The starting design is a 94-residue minibinder, modelled against a eukaryotic dynein light chain.

Target: MCDQKAVIKNVNMLEEMQQDSMECATQALEKYNIEKDIVAHIKEEFDKYNPTWHCIVGKNFGSYVTHETEHFIYFYLDQVAILLFKSG

Starting design: SPPPANPLAGWKAYLAVDSAIYKEVIRLSPAERERLERRFRARVSHLPVRASLEIDENSIVLSFEPLDENATAEEMARIARRLLATLEALLAEQ

Predicted complex (target, then binder):
Amino acid sequence: MCDQKAVIKNVNMLEEMQQDSMECATQALEKYNIEKDIVAHIKEEFDKYNPTWHCIVGKNFGSYVTHETEHFIYFYLDQVAILLFKSG
Amino acid sequence: SPPPANPLAGWKAYLAVDSAIYKEVIRLSPAERERLERRFRARVSHLPVRASLEIDENSIVLSFEPLDENATAEEMARIARRLLATLEALLAEQ
Repeated sequence: MCDQKAVIKNVNMLEEMQQDSMECATQALEKYNIEKDIVAHIKEEFDKYNPTWHCIVGKNFGSYVTHETEHFIYFYLDQVAILLFKSG
Repeated sequence: SPPPANPLAGWKAYLAVDSAIYKEVIRLSPAERERLERRFRARVSHLPVRASLEIDENSIVLSFEPLDENATAEEMARIARRLLATLEALLAEQ
């Protein structure tokens, strides 16, 4: 198990799903080294249980200002920024 | 003092497409993919992003870079929804 620490920047999501998101991202980072593979893995895993999800992965997109309109979580895991949110 | 502005420059984001979209795109010929990419670029040219459709053997992702250095995660999500909706509309039209 990777020992990386997740830092939540913004969230509008049940706490159980928050933990699932961060655990899923941890597993993706252990398996893959590039953002496109990480993002595809996270989306695939979440869509198995409750479609439809969208995942954005990057290194430097902004974290300031929050607006809660839908289920989402925005967090850093290591130096990777991850935004996971539900369609519609 | 106010919180520091986030002076993000040179940041790029990756957005995975649904499996249904992936299956449609991988069936396209190279010429059809070029037309799709060209039409996508034209359709999103008014949005405040630099965006592209990236296709390789194992994945299709949308990459985008907001022109506004201060884009928030929520603005990134709105942009992502617009890009996905645009791609879906183009596929339905073709």

The binder's first strand pairs with the target's backbone at Val57, while neighbouring side chains reach a target helix bearing Lys36 and Lys43. The binder's third helix lies across the target's sheet, over Ile56, Leu83 and Phe85. Every verdict on binding here comes from evaluating the interface in a computed structure, so neither structures nor outcomes are measured.

What does Y14T do to the binder's first strand? Tyr14 rests against the target's Glu35 and Lys36 and forms a backbone hydrogen bond with Val57. The mutation is predicted to be tolerated, with no real gain, and is not kept. Threonine loses Lys36 but retains Glu35 and the backbone bond, suggesting that the ring is dispensable.

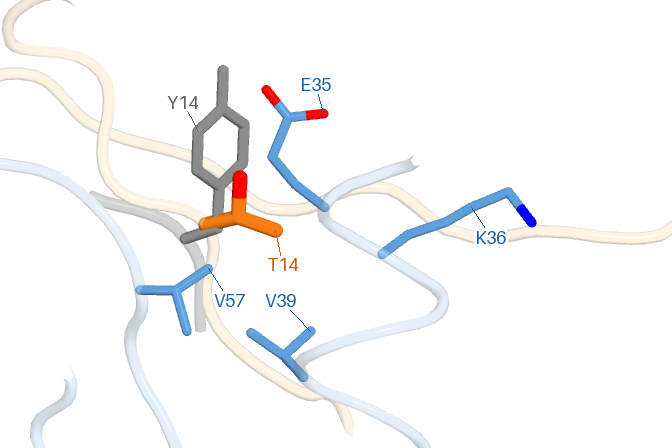
Y14T beside the target's Glu35, Lys36 and Val57, with the old side chain gray, the new one orange and target residues blue. Here and below, any dashes link polar atoms that lie close in one sampled model; the text counts only contacts that most of the models share.

How do W11Y and A16R fare together? Trp11, in a binder loop, lies on the target's Asn60 and Phe61, while Ala16, in the first strand, meets Val39 and Lys43. This mutant is expected to be a weaker binder, and it has no reliable pose. Arginine might crowd and repel Lys43, but either mutation could be responsible.

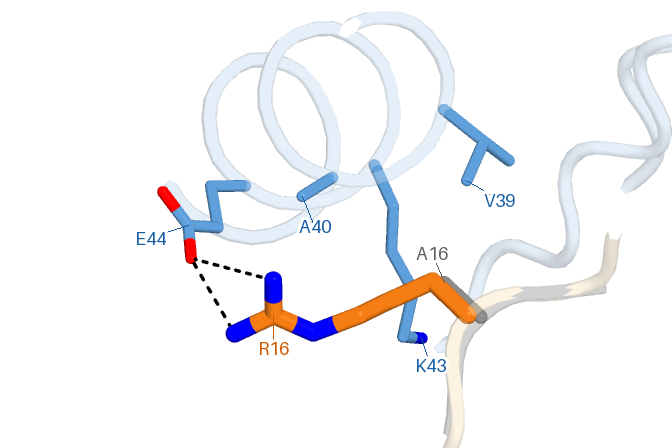
A16R with the target's Val39, Ala40, Lys43 and Glu44.

What about A80N, in the third helix? Ala80 sits against the target's Ile56. The change is predicted to be damaging. The binder's placement becomes uncertain, perhaps because a larger, polar amide lacks hydrogen-bond partners on this greasy patch.

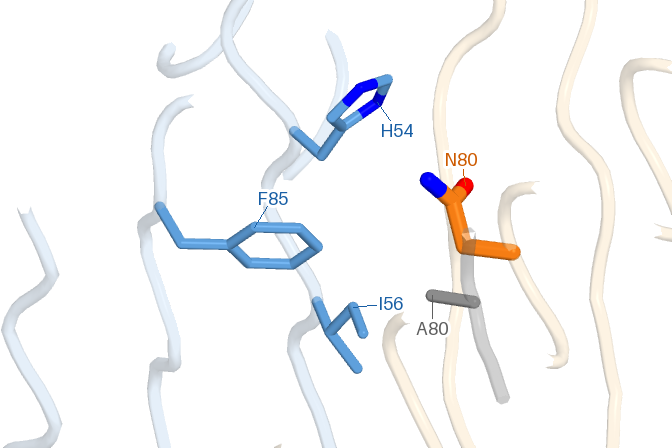
A80N near the target's His54, Ile56 and Phe85.

And W11H, which changes the ring lying on the target's Asn60 and Phe61? This mutant is expected to be a much stronger binder and becomes the working design. His11 makes no consistent target contact, but the binder's Ala16 gains a backbone hydrogen bond with the target's Cys55. Removing the bulky tryptophan may let the strands pair more fully.

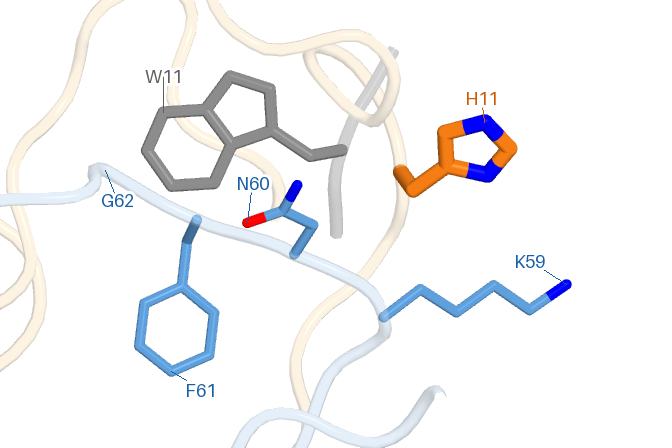
W11H beside the target's loop from Lys59 to Gly62.

What happens with N6D and L15A? Asn6 is a loop residue with no lasting target contact, and Leu15, in the first strand, grazes the target's Val39, Cys55 and Ile56. Together they are predicted to be damaging. Their own contacts hardly change, yet the binder loses its grip on the target's Val65 and its bonds to the backbone of Gly62 and Lys86.

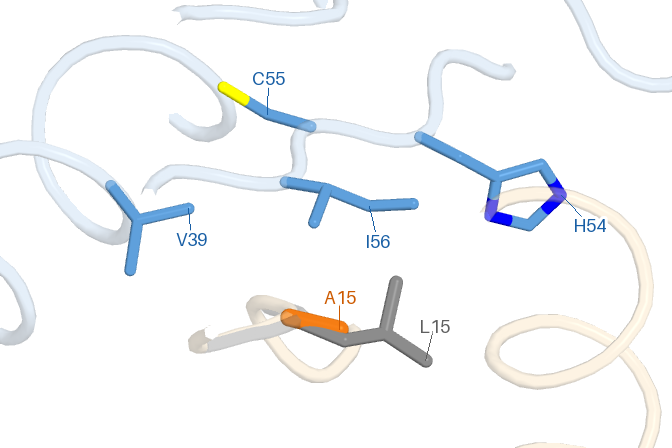
L15A with the target's Val39, His54, Cys55 and Ile56.

How does L15S, a polar replacement for the same leucine, compare with the working design? A weaker binder is expected. Serine grazes the same residues, but hydrogen bonds to the target's backbone at Cys55 and Lys86 disappear. Both small replacements hint that leucine's bulk helps position the binder.

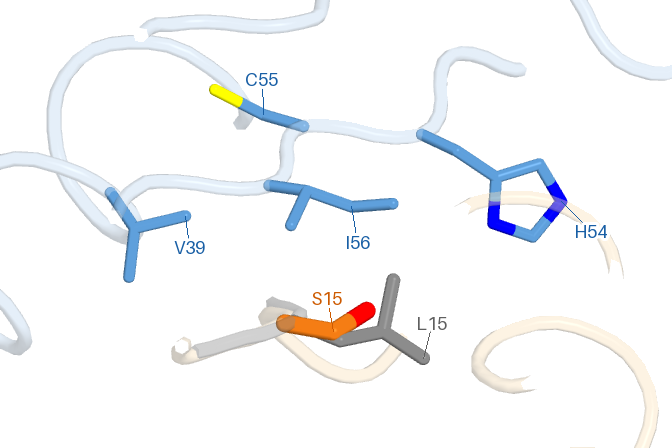
L15S near the target's Val39, His54, Cys55 and Ile56.

What comes of S59R, in the third strand? Ser59 only brushes the target's Lys36 and Asp37. Arginine is predicted to be tolerated, leaving things about level, and is not adopted. It lies on Ala40 and forms salt bridges with Asp37 and Glu44, but the cost of shedding water and fixing a flexible side chain may cancel the gain.

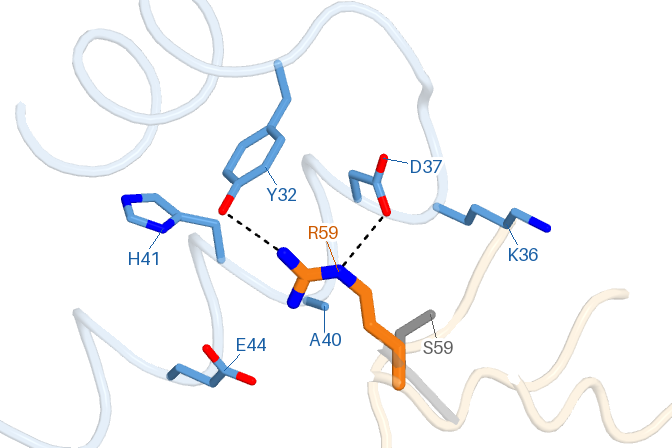
S59R with the target's Lys36, Asp37, Ala40 and Glu44.

What is the effect of T72S with R81A? Thr72, in a binder loop, skims the target's Gly62 and Tyr64, while Arg81, in the third helix, leans on Phe85 and hydrogen-bonds to the backbone of Lys86. The pair is predicted to be severely damaging. Ser72 settles against Tyr64, whereas Ala81 loses touch with the target. Losing arginine's reach is the likelier cause, though it is not tested alone.

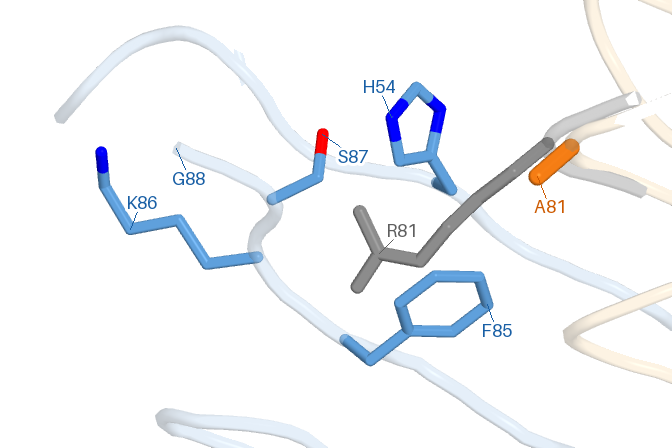
R81A near the target's His54, Phe85, Lys86 and Ser87.

How does the second helix take A31G? Ala31 has no regular contact with the target. The mutant is expected to bind more weakly. Gly31 makes none either, but the third helix loses contacts with the target's Val65 and Thr66. Glycine may loosen the fold, although the contacts offer no direct explanation.

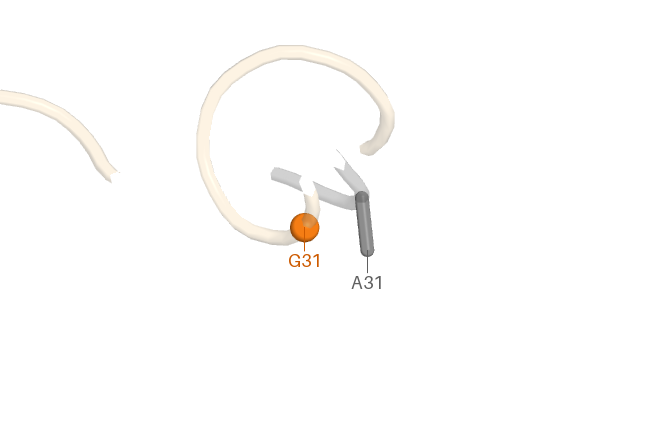
A31G, with no target residue close enough to be drawn.

What about D18Y, in the loop after the first strand? Asp18 forms a salt bridge with the target's Lys43, but also sits near the like-charged Asp47. Tyrosine is predicted to be highly damaging, and no dependable pose emerges. A neutral ring cannot keep the salt bridge, which probably matters more than the nearby repulsion.

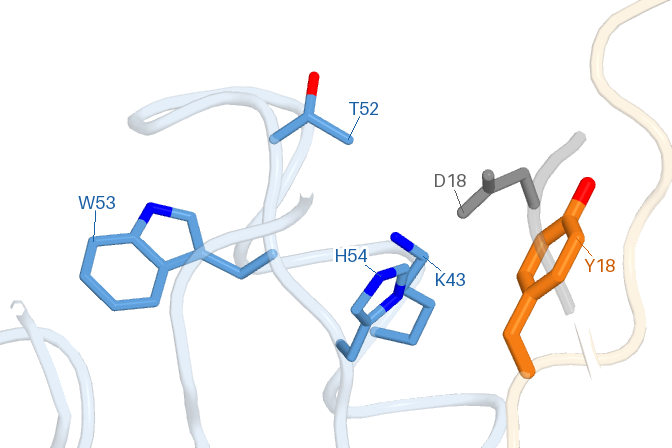
D18Y laid onto the working design's pose, with the target's Lys43, Thr52, Trp53 and His54.

Where do E54D and A77M lead? Glu54, in the second strand, makes a salt bridge with the target's Lys36, and Ala77, in the third helix, touches Phe85. The combination is predicted to be advantageous, and both mutations join the working design. Asp54 keeps the bridge, while Met77 spreads across the target's Val65, Leu83 and Phe85. The binder's Ala80 also reaches Phe85, though Ala73 and Glu74 lose some packing. Better filling of this hydrophobic surface is a plausible reason, but the two mutations are not separated.

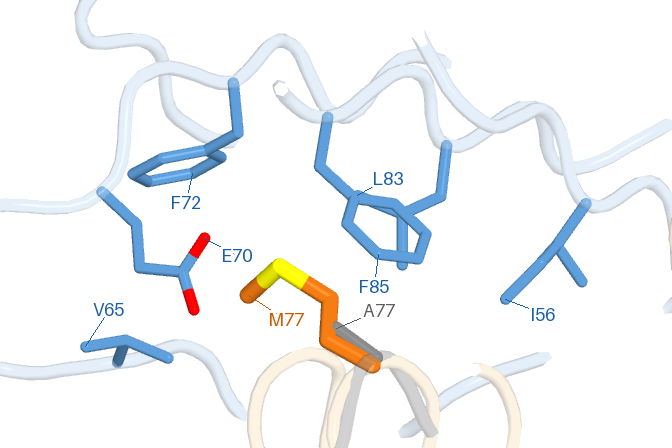
A77M among the target's Val65, Phe72, Leu83 and Phe85.

How does the third helix respond to A73Y and A80Y? Ala73 lightly touches the target's Phe61, Ser63, Val65, Tyr74 and Leu83, and Ala80 sits on Ile56 and Phe85. A much weaker binder is expected. The complex has no convincing arrangement, possibly because one or both rings hold the helix off the sheet.

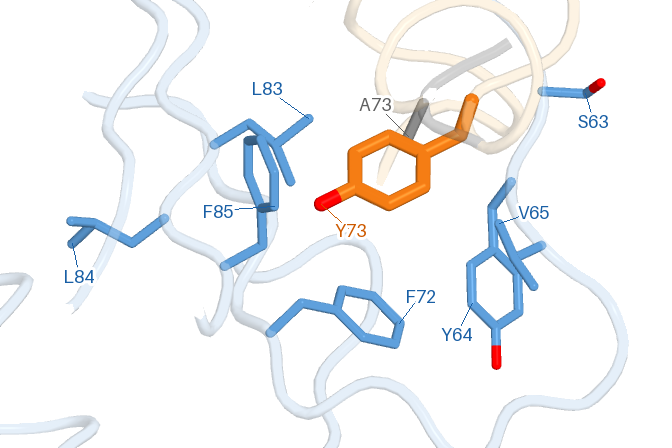
A73Y laid onto the working design's pose, with the target's Ser63, Val65, Phe72 and Leu83.

What follows from D54N and M77Y? The binder's Asp54 pairs with the target's Lys36, and Met77 covers Val65, Leu83 and Phe85. These mutations are predicted to be very damaging. Neutral Asn54 loses the salt bridge, Tyr77 trades Val65 for Tyr64, and the binder's Arg81 lets go of the target's backbone. Lost charge and a displaced helix could both contribute.

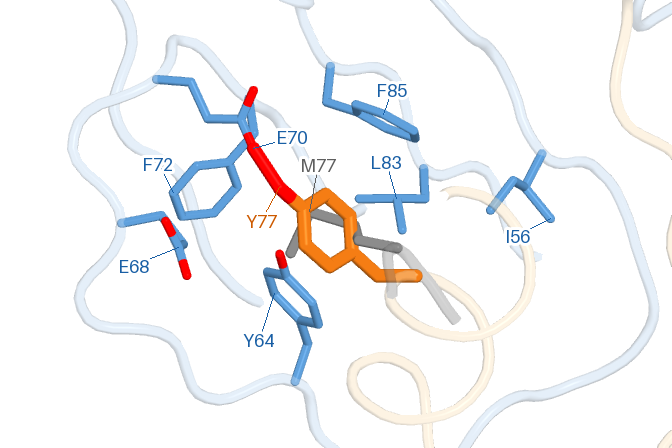
M77Y with the target's Tyr64, Phe72, Leu83 and Phe85.

And H11Y with R81F? In the current working design, His11 hydrogen-bonds to the backbone of the target's Asn60. Arg81 lies on Phe85 and Ser87, bridges to Glu70 and bonds to the backbone of Lys86 and Ser87. This mutant is expected to bind far more weakly. Tyr11 rests on Asn60 and Phe81 on His54, Phe85 and Ser87, but the polar bonds are gone, and the binder's Ala80 loses its packing. Ring contacts seem a poor substitute, though the blame cannot be divided.

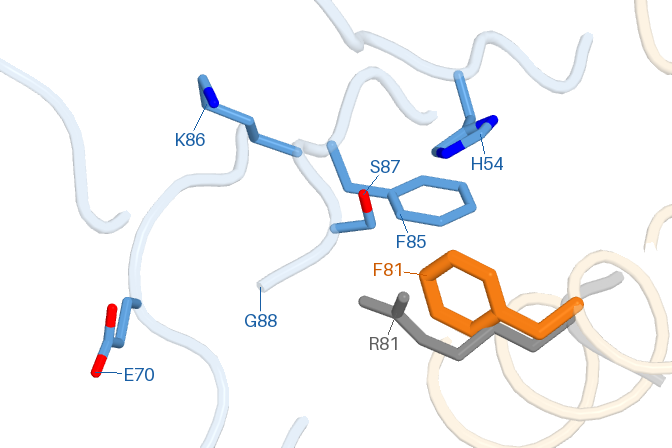
R81F with the target's His54, Glu70, Phe85, Lys86 and Ser87.

What does V17Q do just beyond the first strand? Val17 makes only glancing contact with the target's Lys43. The mutation is predicted to be strongly damaging. Glutamine touches Lys43 just as lightly, while the binder's Ala71 loses its backbone bond with the target's Gly62. The contacts do not explain so large an effect.

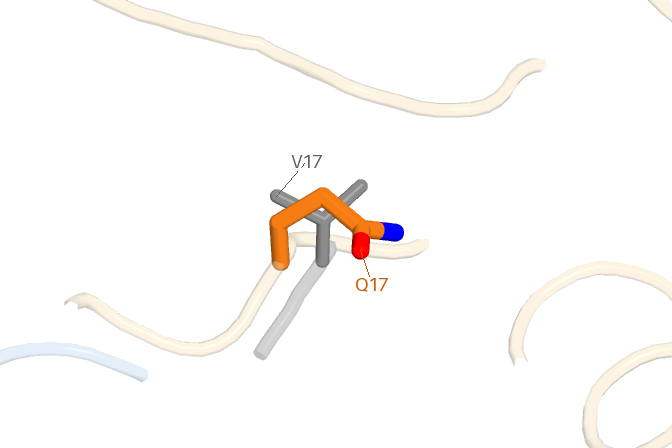
V17Q, with no target residue near enough to show.

How do H46S and L84H turn out? His46 is a loop residue without steady target contact, and Leu84, in the third helix, rests on the target's His54. A stronger binder is expected, so both enter the working design. Ser46 stays clear of the target, His84 keeps the His54 contact, and the binder's Leu15 now meets His54 too. A polar ring may suit this edge of the interface, but either mutation could supply the gain.

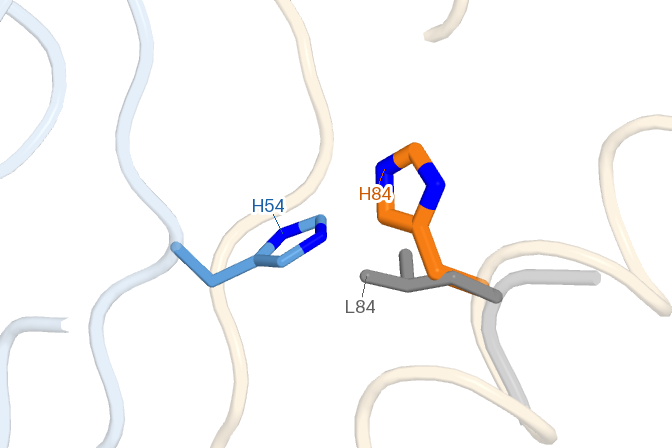
L84H against the target's His54.

What about A13V and V61W, in the first and third strands? Ala13 brushes the target's Ile56, Val57 and Gly58, while Val61 contacts Lys36. The pairing is predicted to be badly damaging. Val13 presses on the target's Ile56 and Phe61, and Trp61 stays on Lys36. However, the binder's Asp56 loses its bridge to Lys36 and its Phe64 leaves Ile56, so the added bulk may displace existing contacts.

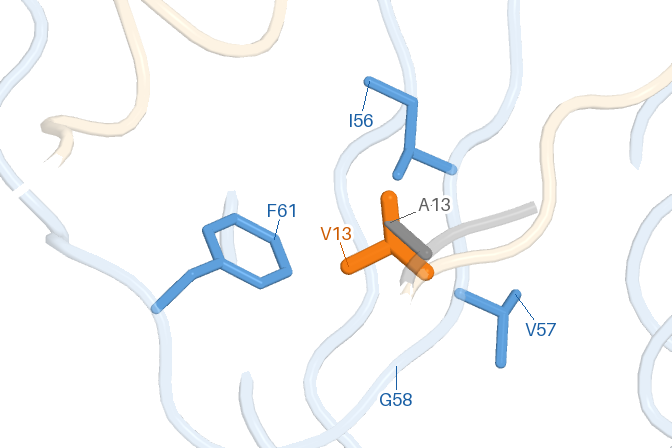
A13V beside the target's Ile56, Val57, Gly58 and Phe61.

What is the result of M77F? Met77 now touches the target's Val65, Phe72, Leu83 and Phe85. The mutant is expected to be a far weaker binder. Phenylalanine keeps the other partners but loses Val65, as tyrosine did, and the binder gains contacts at the target's Asn60 and Phe61. A rigid ring probably follows this surface less well than flexible methionine.

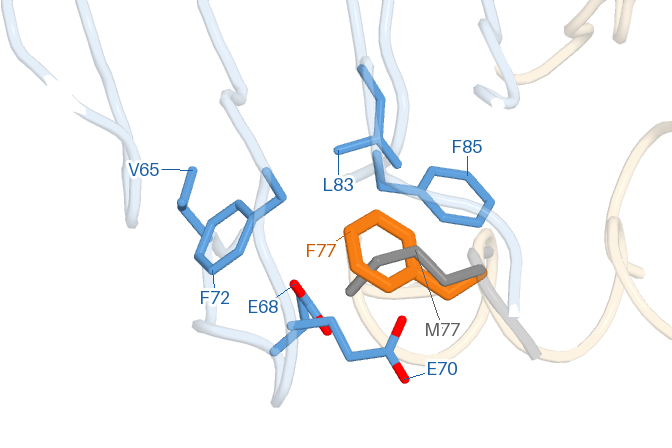
M77F among the target's Val65, Phe72, Leu83 and Phe85.

The best design overall carries W11H, H46S, E54D, A77M and L84H. It has a confidently modelled interface and is expected to be a much stronger binder than the start.

Final design: SPPPANPLAGHKAYLAVDSAIYKEVIRLSPAERERLERRFRARVSSLPVRASLDIDENSIVLSFEPLDENATAEEMMRIARRLHATLEALLAEQ

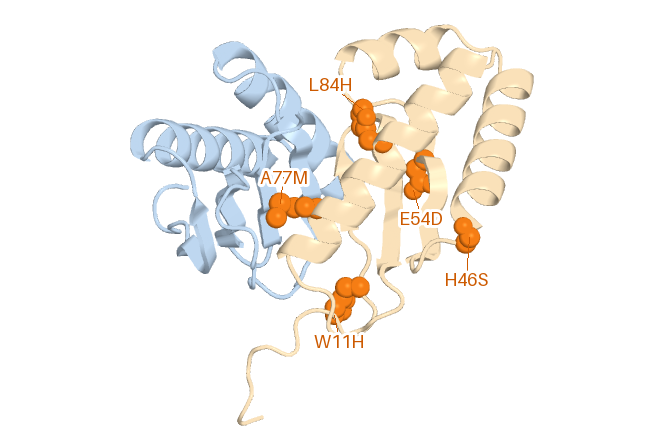
The final complex, with the target pale blue, the binder pale orange and side chains that differ from the start as orange spheres.

The predictions favor a binder whose residues 14 and 16 pair with the target's backbone at Val57 and Cys55, supported by leucine at 15, valine at 17 and histidine rather than tryptophan at 11. They favor acidic binder residues at 18, 54 and 56, facing the target's Lys43 and Lys36. Along the third helix, they prefer small side chains at 73 and 80, flexible methionine at 77 over the target's hydrophobic sheet, and arginine at 81 to reach Glu70 and the backbone of Lys86 and Ser87. Histidine fits at 84, although its benefit is not isolated. The models argue against aromatic rings at 77, extra bulk at the close-packed alanines, glycine at 31, and giving up the charged anchors.